Editing a minibinder against a Roadblock/LAMTOR2 domain-containing protein

The target is a Roadblock/LAMTOR2 domain-containing protein from Bacteria candidate phyla.

Target sequence: MEDIGNILKEIGEKIPGCEFVSLVGKDGLTVLSHTIETRYDTGLVDAEMANIFNACRMAESGIGLKKQVELIWVTGSNFFVLYPIGDDYFLYMVLGVERSNPGLARVELRRASKRIKEFITG

Starting binder: EEEILEAKIPVAKDGRSVLINVSQLNEVEETEEADEAEAEVTNQVVELGQKYLAEGYAVIIAVETKRRR

This is the structural model for those sequences.
């Protein structure tokens, strides 16, 4: 039997440069995460990513965007790749900028989010 | 209040920030070929974002299904 924790472990270990991956509610609370190696307080990052997620949902409404927005936040040290799961959750991954593949991360997050959504409901 | 402009590829600039808005097909097919192509396009956009980051901008890339069609 495969569960959400195994899905996170699978994608986190598969994607080059992944530091951690988290499934987070829009309220900023961690549902599950899998850490490979990071200097961040992952609970703090989860909360800040929820703030970004919610700001994007407000911007979607304000400018009339049709669908949920996937995000890639580009910084000097890390890529933050986020994929929404319904209205209430999101999945994101933190990559180091060196020797990583954010494009693959995006594809794998999309695939994992579909699997996770099936566990949550139909 | 900053205004986000929908553009093809590239880019709305507003002082300290760059928003790169990518409108592309996300559900054409779930084949390895389609996924590889999508990943490559995404990496090209990330590369563009890194160039703006080096110029001192904060960079967010937003990917969405195109609307108003």
């Amino acid at each position: 039997m495969e569960d959400i924790g195994n899905i996170l472990k699978e994608i986190g270990e598969k994607i080059p440069g992944c530091e951690f991956v988290s499934l987070v509610g829009k309220d900023g609370l961690t549902v599950l995460s899998h850490t490979i190696e990071t200097r961040y307080d992952t609970g703090l990052v989860d909360a800040e990513m929820a703030n970004i997620f919610n700001a994007c949902r407000m911007a979607e409404s304000g400018i009339g965007l049709k669908k949920q927005v996937e995000l890639i936040w580009v910084t000097g040290s890390n890529f933050f790749v986020l994929y929404p799961i319904g209205d209430d959750y999101f999945l994101y991954m933190v990559l180091g900028v060196e020797r990583s593949n954010p494009g693959l991360a995006r594809v794998e997050l999309r695939r994992a989010s579909k699997r996770i959504k099936e566990f949550i409901t139909g | 209040e900053e205004e986000i402009l929908e553009a093809k590829i590239p880019v709305a600039k507003d002082g300290r920030s760059v928003l790169i808005n990518v409108s592309q097909l996300n559900e054409v097919e779930e084949t390895e070929e389609a996924d590889e192509a999508e990943a490559e396009v995404t990496n090209q956009v990330v590369e563009l974002g890194q160039k703006y980051l080096a110029e001192g901008y904060a960079v967010i890339i937003a990917v969405e299904t195109k609307r108003r069609r």

Every structure and every effect on binding described here is a computed prediction, with nothing measured.

1. E38T/I61M/E64A scores below the starting design, which remains the incumbent. Originally, binder E38 on the helix forms salt bridges with target R106 and R110. On the binder's third strand, I61 pairs backbones with target I72 and packs against I72 and V74, while E64 rests on target L65. The variant cannot be placed reliably, so the loss cannot be traced to one edit.

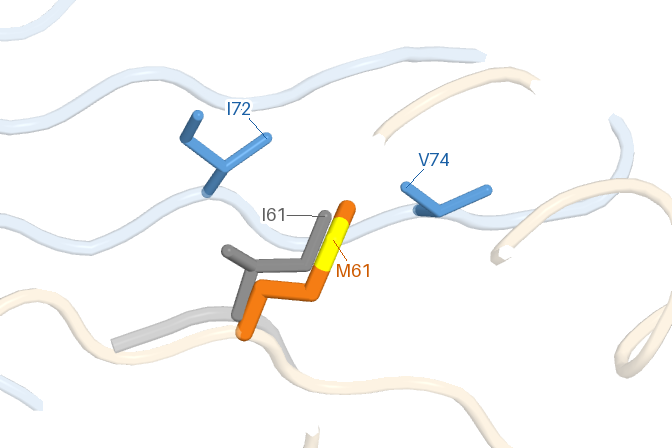
I61M beside target I72 and V74, with the old side chain gray, the new one orange and target residues blue. These views use one predicted model apiece and draw its polar contacts as dashes; a bond that most other predictions lack is treated as absent in the text.

2. With A7F/Q44R, predicted binding is improved, and this becomes the incumbent. Neither position 7 on the binder's first strand nor position 44 on its helix touches the target consistently, before or after. The contacts do not explain the gain, though an effect on the binder's own fold is possible.

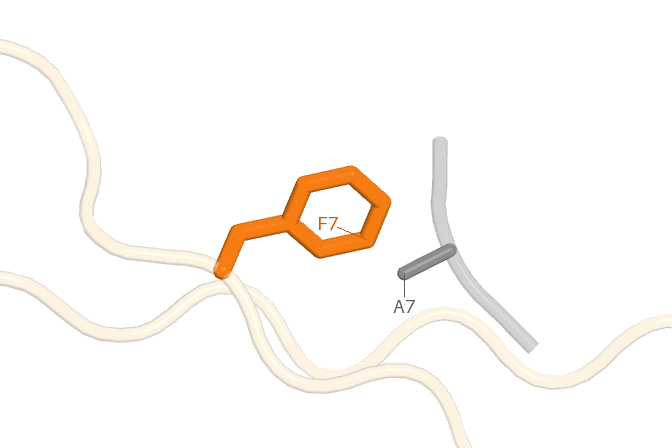
A7F, with the old binder overlaid on the new pose and no target residue near enough to show.

3. D35S leaves predicted binding essentially unchanged and is not kept. The aspartate, on the binder's helix, lies against target V107 and forms salt bridges with R110 and R111, whereas serine makes only a hydrogen bond to R111. This suggests that negative charge at position 35 is dispensable despite the nearby arginines.

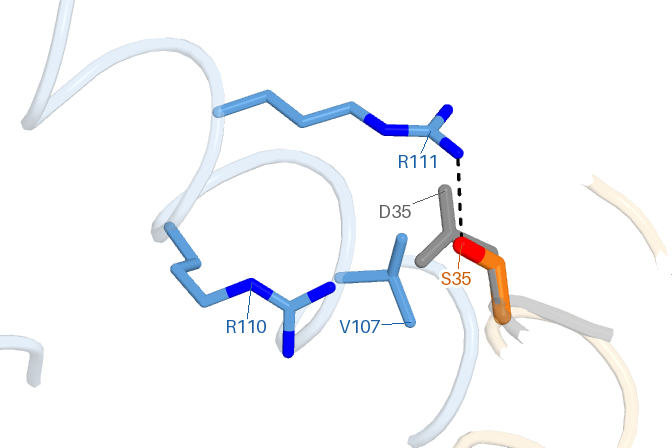
D35S with target V107, R110 and R111.

4. E3L/I60L is predicted to be advantageous, and both edits carry forward. Binder position 3, on the first strand, has no lasting target contact either way. On the third strand, I60 only grazes target L71, I72 and W73, while L60 settles against L71 and W73. Leucine branches farther from the backbone and may fit this hydrophobic surface better, although its effect is not separated from that of E3L.

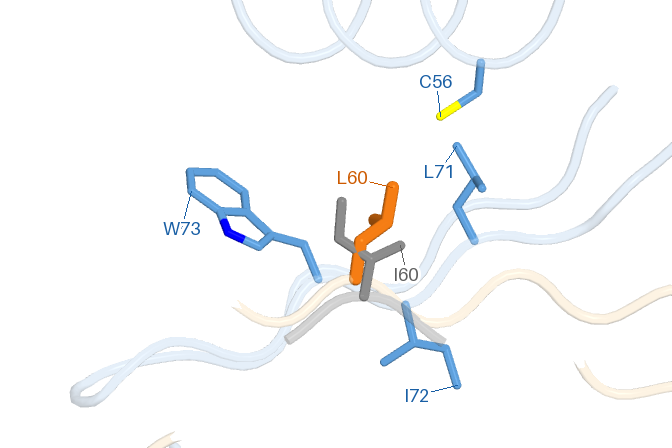
I60L among target C56, L71, I72 and W73.

5. A12K reduces predicted binding, so the incumbent stays. Neither residue at this first-strand position holds a target contact. Elsewhere, binder Q24 loses a hydrogen bond to target R106 and binder E64 leaves target K66, while binder L53 gains packing on target V74. The effect appears to be indirect.

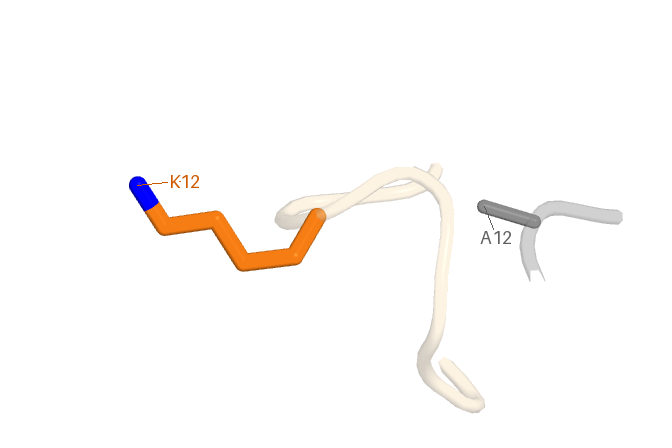
A12K, with the old binder superimposed on the new pose and no target residue in range.

6. A39K/L60A is predicted to be very damaging and is dropped. Binder A39 sits on the helix against target G103, and lysine extends to L104 and V107 as well. Binder A60 gives up leucine's packing, merely brushing target L71 and I72, and binder E64 loses target K66. A long, charged side chain in a close nonpolar spot could be costly, as could the lost strand packing.

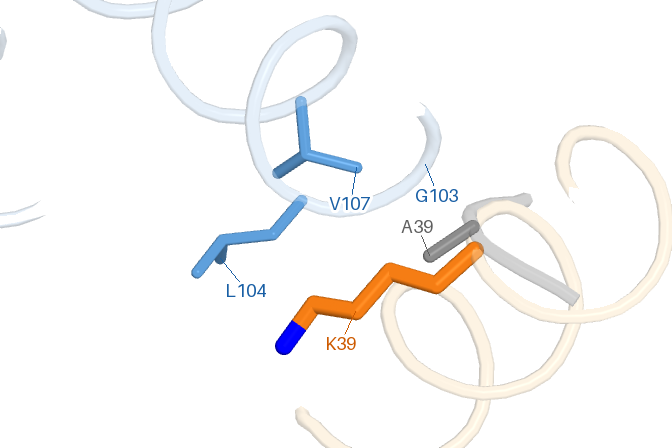
A39K facing target G103, L104 and V107.

7. N43Y/G49W scores far below the incumbent and is discarded. On the binder's helix, N43 hydrogen-bonds to target N101 and the backbone of G103, and G49 just reaches target V74. The variant has no dependable bound arrangement. Tyrosine may fail to reproduce the amide's hydrogen bonds, or tryptophan may lack room, but both are inferences.

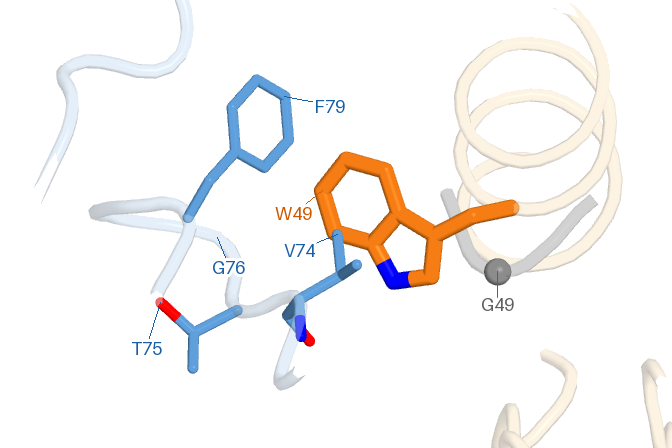
G49W near target V74, T75, G76 and F79.

8. For V59I/L60F, predicted binding is greatly reduced, and the incumbent stands. Both third-strand positions keep their partners: 59 still pairs with and packs against target V74, and 60 still lies on target L71 and W73. However, the binder shifts, its L53 gaining target V74 and its Q24 losing the bond to target R106. The added bulk may disturb how the strand seats.

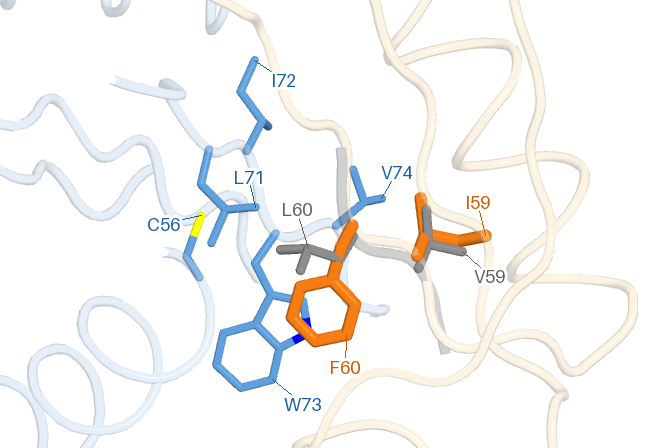
L60F and V59I alongside target C56, L71, I72, W73 and V74.

9. P10I/D35F is superior by the score and takes over as incumbent. Binder F35 trades the aspartate's salt bridges for packing on target V107 and R111, and I10 on the first strand now lightly touches target I63. Binder L53 gains target V74 and binder Q24 loses target R106, as in variants 5 and 8, so that exchange does not decide the outcome. An aromatic ring plausibly suits the valine and the arginine's hydrocarbon stem, though P10I may contribute.

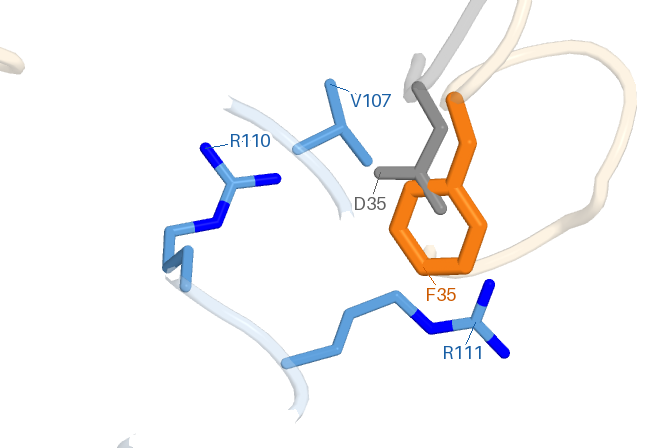
D35F against target V107, R110 and R111.

10. I61Y/A62S/K66L is predicted to be very harmful and is not adopted. All three edits lie on the binder's third strand, where I61 meets target I72 and V74, A62 rests on target L65, and K66 has no regular partner. The variant yields no trustworthy pose. Adding hydroxyl groups at two nonpolar contacts, with extra bulk at 61, is a possible cause.

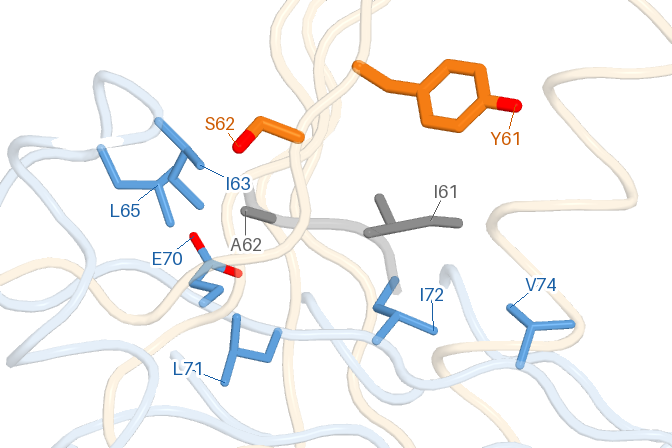
I61Y and A62S, overlaid on the earlier design's pose, with target I63, L65, E70, L71, I72 and V74.

11. V46I/Q50E/E64R is predicted to be tolerated, scoring about level with the incumbent without replacing it. On the binder's helix, I46 keeps valine's contacts with target I72, F79 and P102, and E50 still lies on F79. Binder R64 only skims target K66, losing glutamate's hydrogen bond to that backbone and its packing on the loop. Binder L53 and I61 also lose target V74. These positions seem adaptable, unless opposing effects cancel.

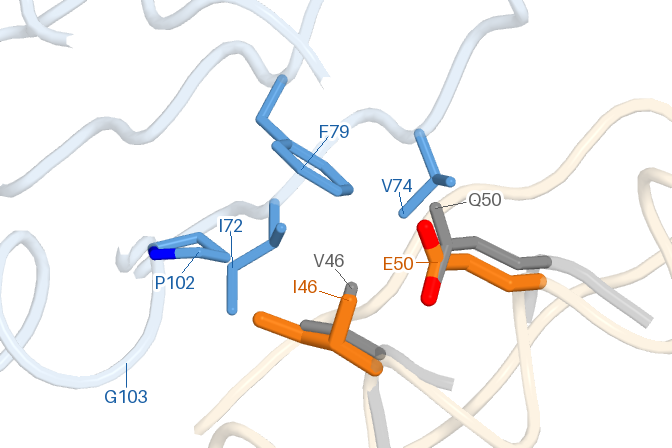
V46I and Q50E with target I72, V74, F79, P102 and G103.

12. R16K/N26V/K66R scores above the incumbent and replaces it. Binder positions 16 and 26, on the second strand, make no persistent target contact, and binder R66 only brushes the target's K66. Binder A39 gains target L104 while binder I61 loses target V74. These small changes offer no clear explanation.

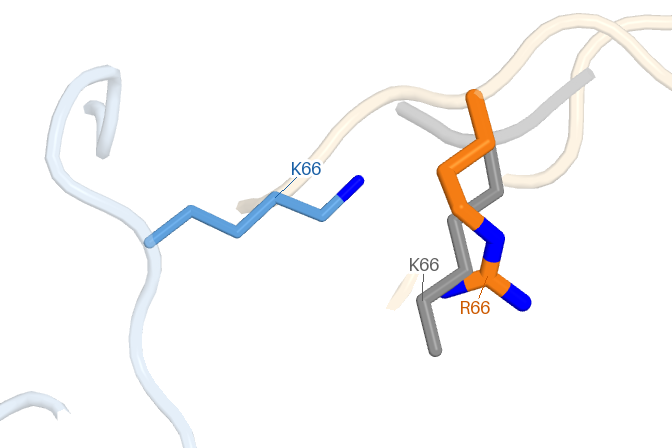
Binder edit K66R beside the target's K66.

13. L5I/A39M is inferior by the score and is left behind. Binder position 5, on the first strand, grazes target R106 with either residue. Binder M39 covers target G103 and L104 just as alanine does, and binder F35 also reaches L104. Together with variant 6, this hints that position 39 prefers a small side chain, though neither variant isolates it.

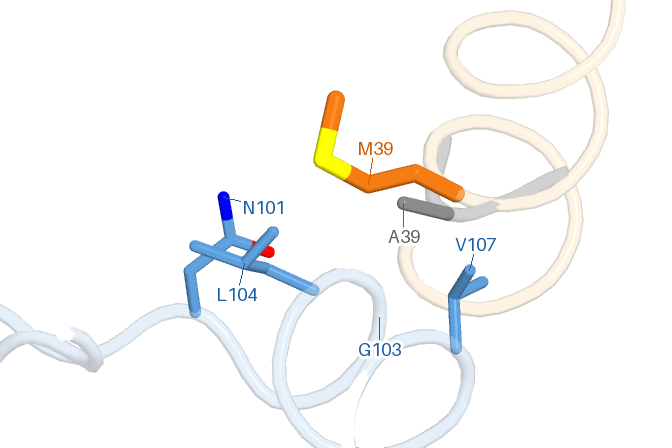
A39M next to target N101, G103, L104 and V107.

14. F35Y/L60R/A62S sharply reduces predicted binding, leaving the incumbent in place. Binder Y35 preserves the packing on target V107 and R111. In contrast, R60 no longer packs against target L71 and W73, and S62 leaves target L65, both retaining only glancing contacts. Binder K8 and E64 lose target L65 and K66, respectively. The polar strand edits look like the likelier cause.

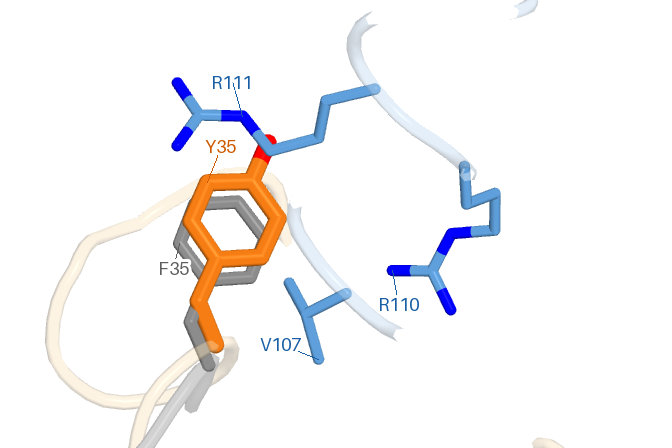
F35Y with target V107, R110 and R111.

15. E38P/A62G/E64D is far inferior by the score and is set aside. Binder P38 loses the salt bridges to target R106 and R110, G62 loses target L65, and D64 lets go of target K66. Binder A39 also leaves target L104, and target R106 hydrogen-bonds to binder T65 instead of T42. Beyond these losses, proline may distort the helix and glycine may loosen the strand.

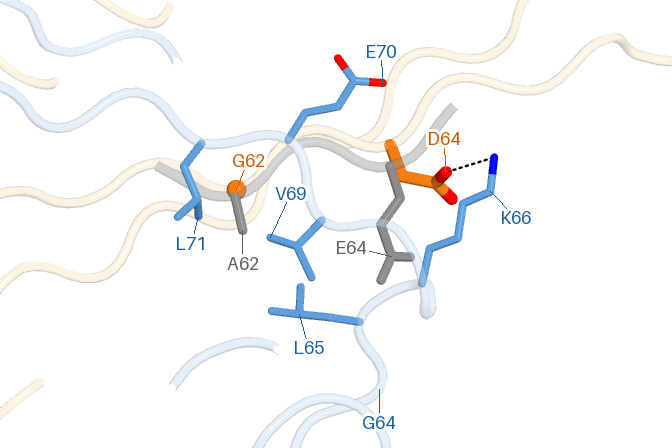
E64D and A62G near target G64, L65, K66, V69, E70 and L71.

16. V28A is predicted to be helpful and is kept. This binder loop position has no stable target contact with either side chain. Binder T65 gains a hydrogen bond to target R106, but that bond also appears in variant 15, so it does not guarantee a gain. The benefit is presumably indirect.

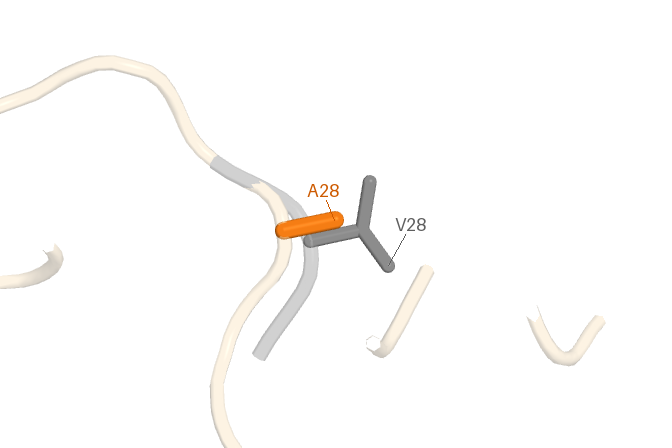
V28A, with no target residue close enough to appear.

Variant 16 is the best design overall and scores far above the start. It carries E3L/A7F/P10I/R16K/N26V/V28A/D35F/Q44R/I60L/K66R.

Final binder: EELILEFKIIVAKDGKSVLINVSQLVEAEETEEAFEAEAEVTNRVVELGQKYLAEGYAVLIAVETRRRR

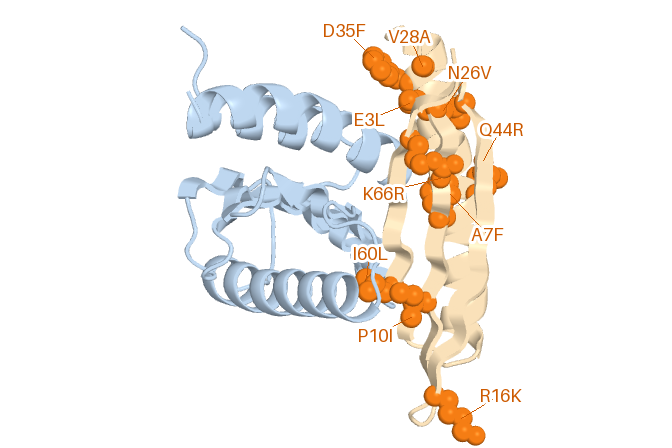
The final complex, with the target pale blue, the binder pale orange and side chains that differ from the start as orange spheres.

The predictions favor a binder that pairs a strand with the target's sheet and lays a helix beside it. On the strand, binder V59, I61 and V63 make backbone hydrogen bonds to target V74, I72 and E70, respectively, and binder T65 bonds to target E70 and R106. Medium-sized aliphatic side chains appear to suit positions 59 to 61, especially leucine at 60 against target L71 and W73.

On the helix, the favored design has an aromatic F35 over target V107 and R111, a small A39 against target G103 and L104, and valine at 46 (isoleucine is tolerated) against target I72, F79 and P102. Binder Q50 and L53 extend that packing to target F79, V74 and T75. Acidic E32 and E38 meet the target's arginines, while T42 and N43 supply hydrogen bonds to target R106, N101 and G103.

The predictions disfavor variants that enlarge binder A39, replace L60 with alanine, phenylalanine or arginine, or alter E38, N43, G49, I61 or A62, although all of this evidence comes from combined edits. Positions away from the interface also deserve testing, since A12K and V28A each change predicted binding without a steady target contact.